Sequence variants of a minibinder against phosphoheptose isomerase

The surface of phosphoheptose isomerase that the binder covers is built mainly from helices, with a short stretch of loop, and mixes hydrophobic with polar side chains. The binder is a 63-residue minibinder of two helices.

Target sequence: MVDAHIEAVNGFFMQNATQLEALALTVSKAINNGNKVLLCGNGGSASDAQHIAAEFVGRFVNNRRALASIALTTDTSILTAVGNDYGYDEVFSRQVEGLGKTGDVLIAISTSGNSANIIKAVASAKQLGIQTVSLTGKKGGTLHGLCDYNFCVEYPTTAHIQECHITFLHMLCALVEENLGF

Starting binder sequence: STLRERLPRALRRIIEKYHNDYREGRAEARREGTEEAFREFERYARMLGRETRALEPIIRRLQ

The predicted pose of the binder on its target:
């Protein structure tokens, strides 16, 4: 029997290794330029977003300076106010508009690729000159192909898709640390 | 450095971090000494081992 987790991670990574390195360079340059990494996602992907933001601000592999990042998934006052007043489709895009700056990087996570609040966040980011990254699954949905960087885990199971996403983001963190000389 | 040099190096550092996390987690479970602490450590250790096994073939293929 093949371990489904290992199969999914290896297939996804081997398909996307060159673009992962390119993304790591882009993120490293953004951070050195005074910009930040924004992350958004729903459900388990919201937890992944805040996990990765913590790896940037805290540390991942190496003891080093804080790297600018924020997950748009954690401020319950913002989420409830925007959700109540403007609709839950707006909860990430509103934060991109208020917190994003030209030259930032938005990592947008949607296992289906069809989450309206994620698609709207990407649209807002593009209007602001923020570089956009999609992490999707299955067949990528509407979102796959809309960003500057697009990564689709072509696998049917949400749990395995999310495992691939978090492993990929850990690889991104390690590469960014390496690029920055840590 | 190229992808073939930098990525395997970064991935090996992740594996090394997981080895350190394993040792620290085991030491913490031993200090606490409860069945609950050892069960929690065992779940954590399985996760670390699974990720290590996923990364090793990637490193090999890049070399």
């Amino acid at each position: 029997m093949v371990d489904a987790h290992i199969e999914a991670v290896n297939g996804f990574f081997m398909q996307n290794a060159t673009q992962l390195e390119a993304l790591a360079l882009t993120v490293s340059k953004a951070i050195n330029n005074g910009n930040k990494v924004l992350l958004c996602g729903n459900g388990g992907s919201a937890s992944d977003a805040q996990h990765i933001a913590a790896e940037f601000v805290g540390r991942f592999v190496n003891n080093r300076r804080a790297l600018a990042s924020i997950a748009l998934t954690t401020d319950t006052s913002i989420l409830t106010a925007v959700g109540n007043d403007y609709g839950y489709d707006e909860v990430f895009s509103r934060q991109v508009e208020g917190l994003g700056k030209t030259g930032d990087v938005l990592i947008a996570i949607s296992t289906s690729g069809n989450s309206a609040n994620i698609i709207k966040a990407v649209a807002s980011a593009k209007q602001l000159g923020i570089q956009t990254v999609s992490l999707t699954g299955k067949k990528g949905g509407t979102l796959h192909g809309l960003c500057d960087y697009n990564f689709c885990v072509e696998y049917p199971t949400t749990a395995h898709i999310q495992e691939c996403h978090i492993t990929f983001l850990h690889m991104l963190c390690a590469l960014v640390e390496e690029n920055l000389g840590f | 450095s190229t992808l073939r040099e930098r990525l395997p190096r970064a991935l090996r550092r992740i594996i090394e971090k997981y080895h350190n996390d394993y040792r620290e987690g085991r030491a913490e479970a031993r200090r606490e000494g409860t069945e609950e602490a050892f069960r929690e450590f065992e779940r954590y250790a399985r996760m670390l081992g699974r990720e290590t096994r996923a990364l090793e073939p990637i490193i090999r293929r890049l070399q």

All structures are computed, and the effect of each mutation is inferred from the predicted interface rather than measured. Each trial alters the template, meaning the best design so far.

The first trial makes Ile58Lys in the binder's second helix. The starting design cannot be placed reliably on the target, so the isoleucine has no assignable contacts. Ile58Lys is predicted to weaken binding and is discarded. The variant's placement is also uncertain, so contacts cannot explain the result.

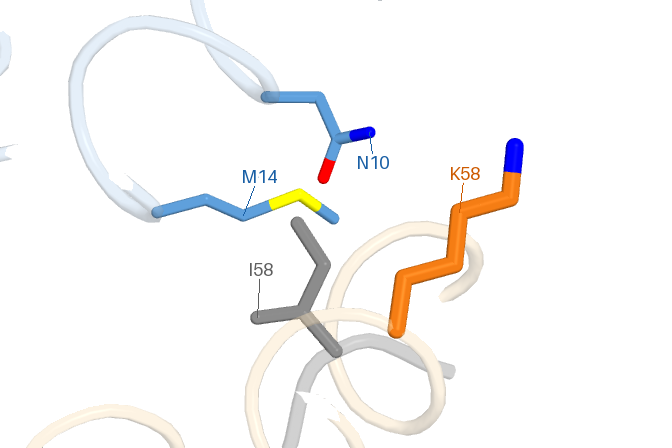
Ile58Lys near target Asn10 and Met14, with the old binder laid onto the new pose, the old side chain gray, the new one orange and target residues blue. Dashes in these pictures mark polar contacts in a single prediction; the text goes by what most predictions agree on, which may be fewer bonds.

Pro57Ser changes the neighbouring residue, whose contacts are likewise undefined. After this mutation, the binder is expected to hold the target more tightly than the template does, and the variant takes its place. The complex now has a credible arrangement, in which the serine hydrogen-bonds to target Asn10. Both this bond and the removal of a helix-disrupting proline may contribute.

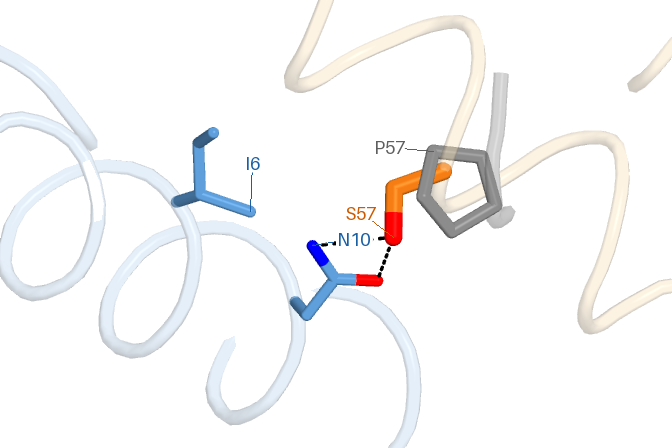
Pro57Ser beside target Ile6 and Asn10.

Arg9Glu reverses the charge of a first-helix residue that forms a salt bridge with target Glu178. Predicted binding is impaired, and the arginine stays. The variant has no dependable position on the target, plausibly because the two glutamates repel each other.

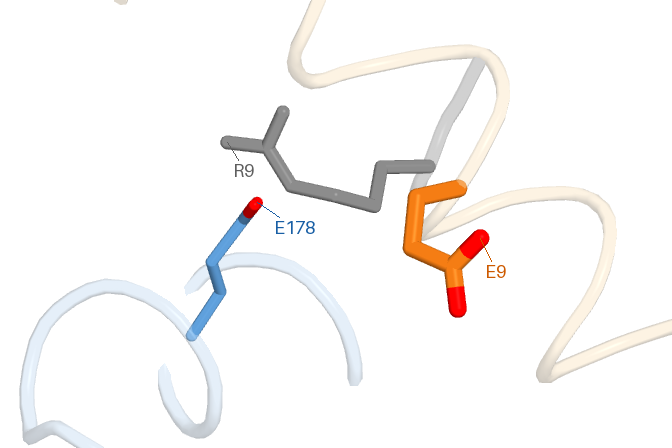
Arg9Glu with target Glu178.

Glu51Leu replaces a second-helix residue that hydrogen-bonds to target His5 and Thr167. Following this mutation, the binder is computed to bind more weakly, so the template stands. Its placement again becomes uncertain, perhaps because a leucine side chain cannot supply the hydrogen bonds that help orient the helix.

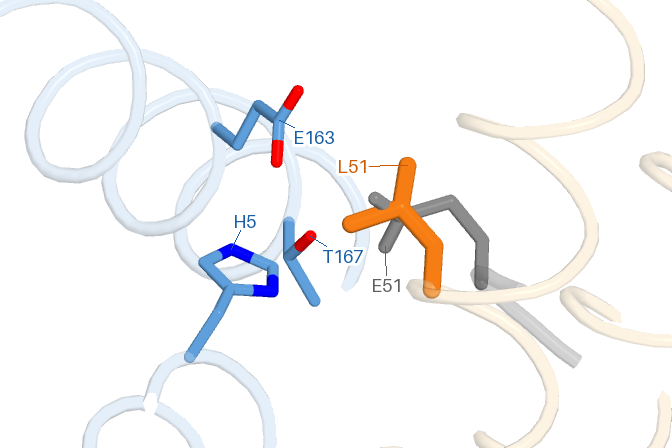
Glu51Leu among target His5, Glu163 and Thr167.

Leu62Arg alters a residue near the binder's C terminus that rests against target Met14. The variant is predicted to bind less strongly and is set aside. No reliable contacts emerge for the arginine, but a charged group is likely a poor partner for methionine.

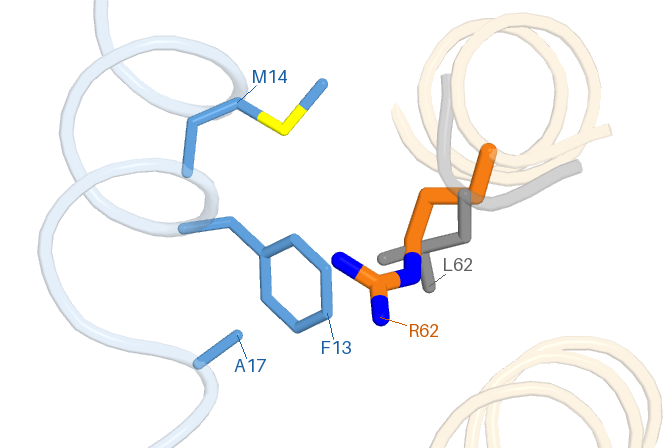
Leu62Arg near target Phe13, Met14 and Ala17.

Ala54Leu enlarges a second-helix residue that touches target Ile6 and Val9. The mutation strengthens predicted binding and enters the template. The leucine lies against target Val9, while binder Leu7 trades target Phe13 for Met171 and binder Glu51 gains a hydrogen bond to target His170. Binder Ala10 and Ile14 lose touch with target Ala174 and His170, respectively, so the benefit may come from a resettling of both helices around the larger hydrophobic group.

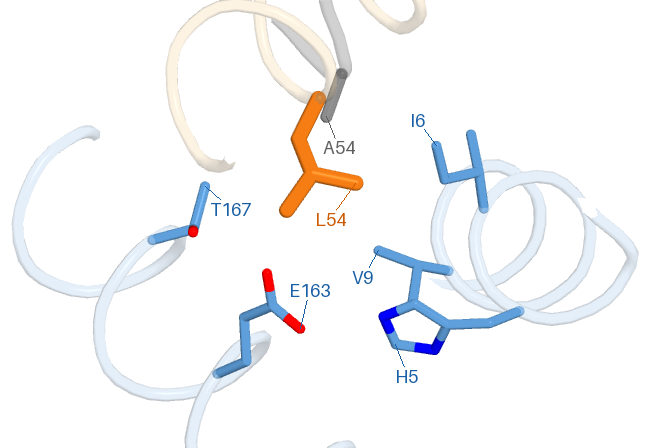
Ala54Leu with target His5, Ile6, Val9, Glu163 and Thr167.

Leu11Ala shortens a first-helix side chain that presses on target Met171. After this mutation, the modelled binder holds the target far more tightly than the template does, and the alanine is carried forward. It still touches that methionine, while binder Arg6 now reaches target Leu175 and binder Leu7 reaches target Ala17 and Leu20. The bulkier residue probably propped the helix away from the surface.

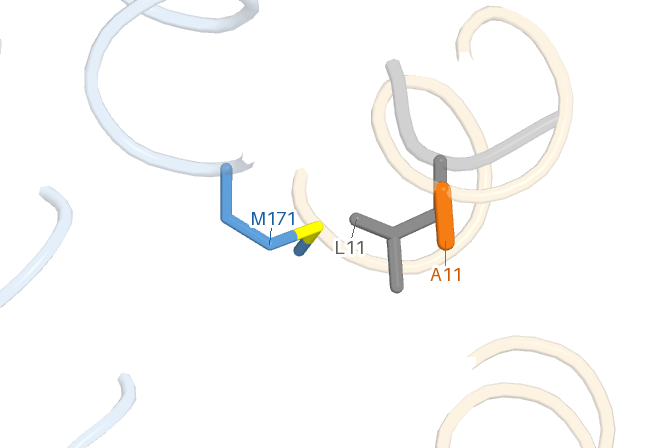
Leu11Ala against target Met171.

Glu51Leu returns on this template, where the glutamate lies against target Thr167 and His170 and hydrogen-bonds to the latter. In terms of computed binding, the variant is impaired, and the glutamate is retained. The leucine meets target Glu163 and Ile166 instead. Elsewhere, binder Lys17 gains a salt bridge to target Glu55, but binder Leu7 and Ala10 part from target Leu20 and Met171, respectively. On both templates, a hydrophobic group seems unable to replace the hydrogen bonding.

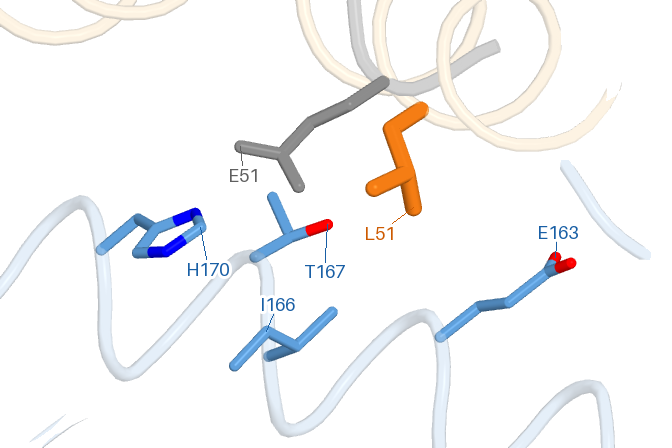
Glu51Leu among target Glu163, Ile166, Thr167 and His170.

Leu54Pro replaces the leucine introduced earlier, which by now leans on target Glu163. Following this mutation, the binder is predicted to bind far more weakly, and the leucine stays. The proline touches target Ile6 and Val9, but binder Arg50 loses its salt bridge to target Glu163, and binder Glu51 and Leu7 lose their packing against target Thr167 and Leu20, respectively. Proline lacks the backbone amide hydrogen that a helix relies on, so it probably displaces its neighbours.

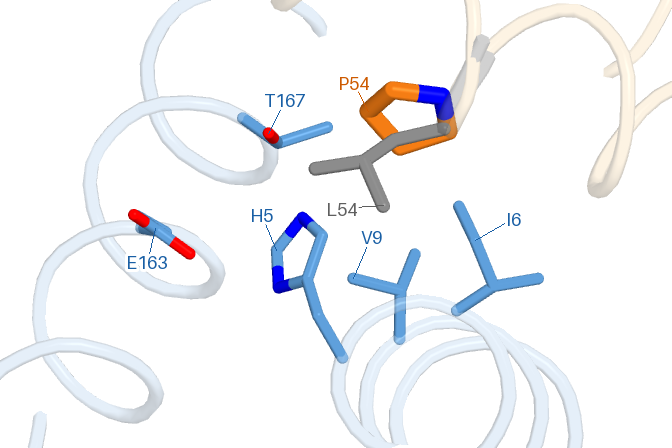
Leu54Pro with target His5, Ile6, Val9, Glu163 and Thr167.

Pro8Ala changes a first-helix residue that makes no lasting contact with the target. The variant is expected to bind more strongly, and it becomes the template. The alanine has no consistent partner either, and binder Arg6 slips off target Leu175, so contacts do not account for the gain. A more stable helix is a reasonable explanation.

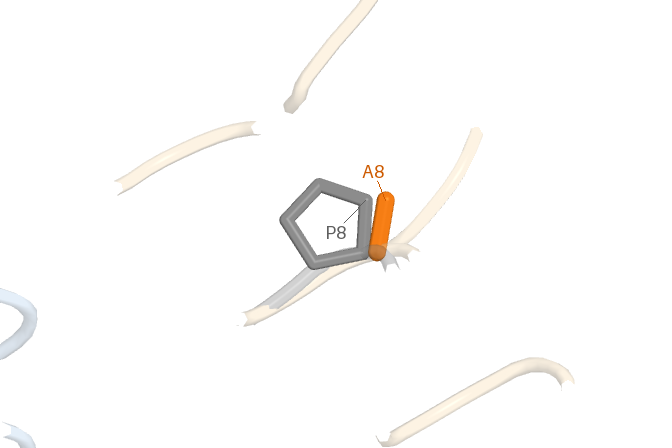
Pro8Ala, with no target residue near enough to be drawn.

Leu3Met alters a residue near the binder's N terminus that sits against target Ala17, Thr18 and Glu21. It leaves predicted binding essentially unchanged and is not adopted. The methionine keeps target Ala17 and Glu21, which suggests that either hydrophobic side chain covers this patch adequately.

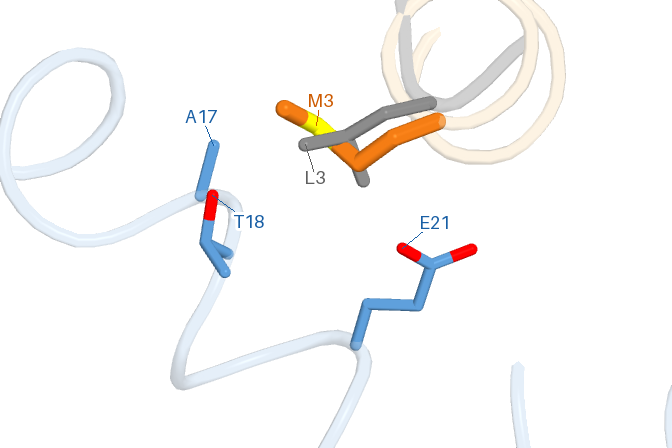
Leu3Met beside target Ala17, Thr18 and Glu21.

Leu62Phe puts an aromatic ring where the leucine meets target Met14. After this mutation, the binder is expected to hold on about as tightly as the template, which is kept. The ring touches target Phe13 as well as Met14, binder Arg6 regains target Leu175, and binder Arg13 hydrogen-bonds to target Asn62. These additions bring no evident benefit, and hydrophobic character may be all the position needs.

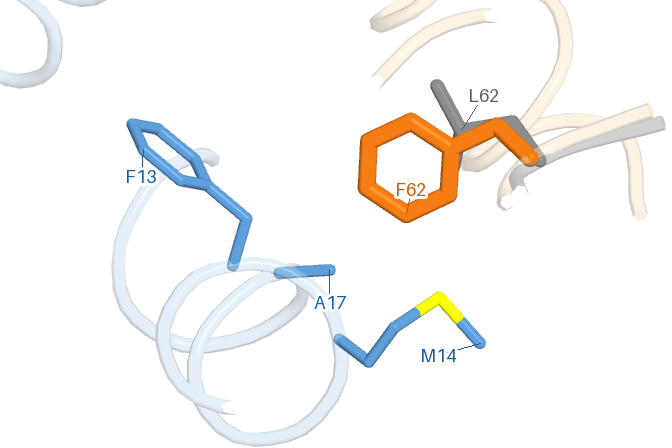
Leu62Phe near target Phe13, Met14 and Ala17.

Arg13Lys exchanges basic residues where the first helix touches target Val61, in the loop. Modelled binding is effectively unchanged, and the arginine remains. Lysine makes the same contact, presumably through the aliphatic stem that both residues have.

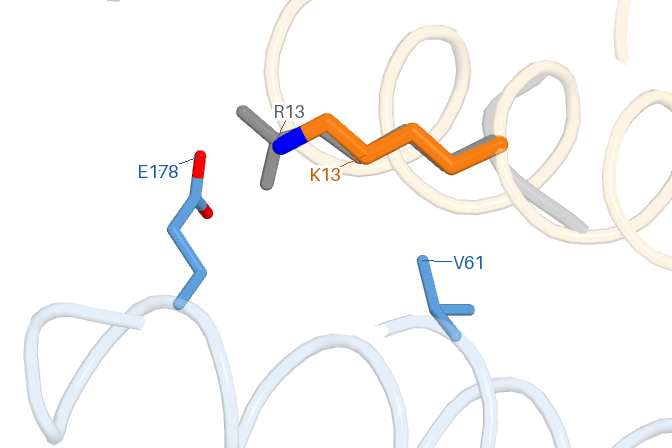
Arg13Lys with target Val61 and Glu178.

Arg9His replaces the arginine that pairs with target Glu178. Following this mutation, the binder is computed to bind about as strongly as before, and the template stands. The histidine only grazes the glutamate. The salt bridge thus appears dispensable on this template, and the earlier Arg9Glu result more likely reflects repulsion.

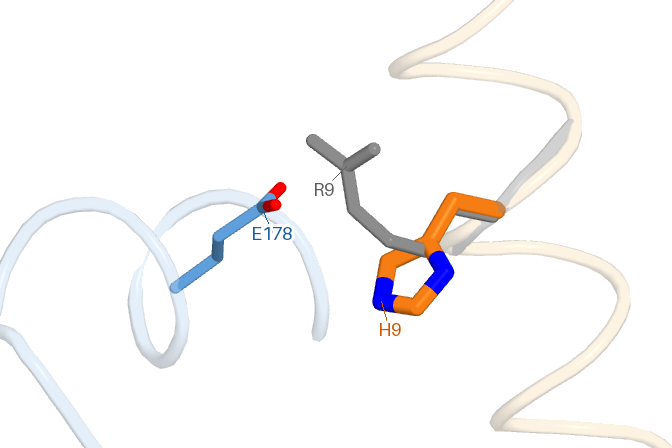
Arg9His with target Glu178.

Arg13Trp places a large aromatic group at the contact with target Val61. The variant is predicted to bind about as strongly and is not carried forward. Tryptophan touches target Val61 and Glu178, and the position seems to accept quite different side chains that offer some nonpolar surface.

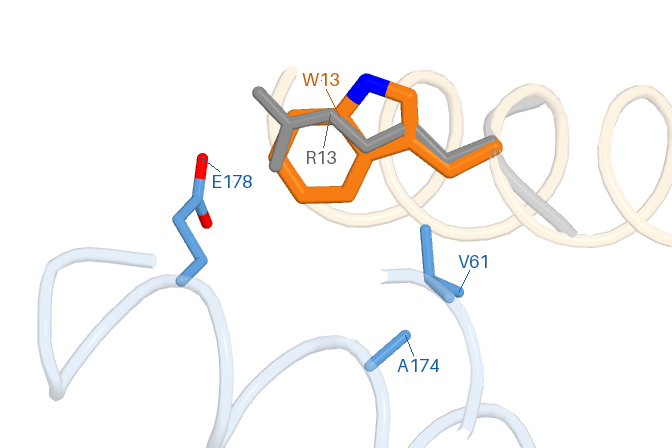
Arg13Trp among target Val61, Ala174 and Glu178.

The best design overall combines Pro8Ala, Leu11Ala, Ala54Leu and Pro57Ser. Its interface is modelled with confidence, and its predicted binding is far stronger than that of the starting design.

Final binder sequence: STLRERLARAARRIIEKYHNDYREGRAEARREGTEEAFREFERYARMLGRETRLLESIIRRLQ

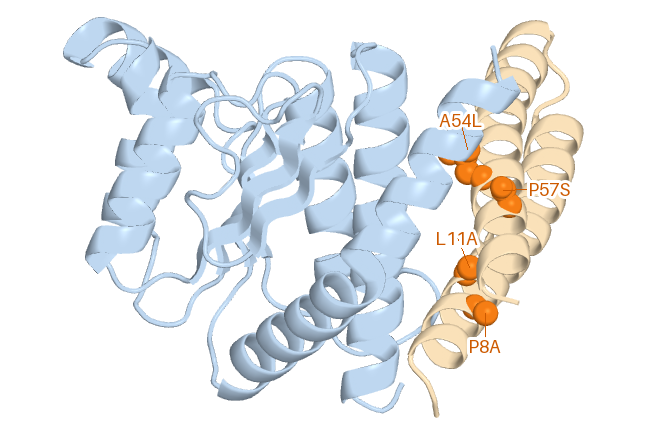
The final complex, with the target pale blue, the binder pale orange and side chains that differ from the start as orange spheres.

The predictions favor two uninterrupted helices laid over the target's hydrophobic residues. Binder Leu7, Ala10, Ala11, Ile14 and Leu55 gather around target Met171, while binder Ile58 and Leu62 cover target Val9, Phe13 and Met14. Around these contacts, binder Arg6, Arg50 and Arg61 pair with target glutamates, although no trial tests them directly. The preferred binder has a small side chain at position 11, leucine at 54, hydrophobic residues at 3 and 62, and hydrogen-bonding groups at 51 and 57, facing target His170 and Asn10. Binder position 13 is tolerant. The predictions disfavor an acidic residue at binder position 9, positive charge at 58 or 62, and proline at 8, 54 or 57.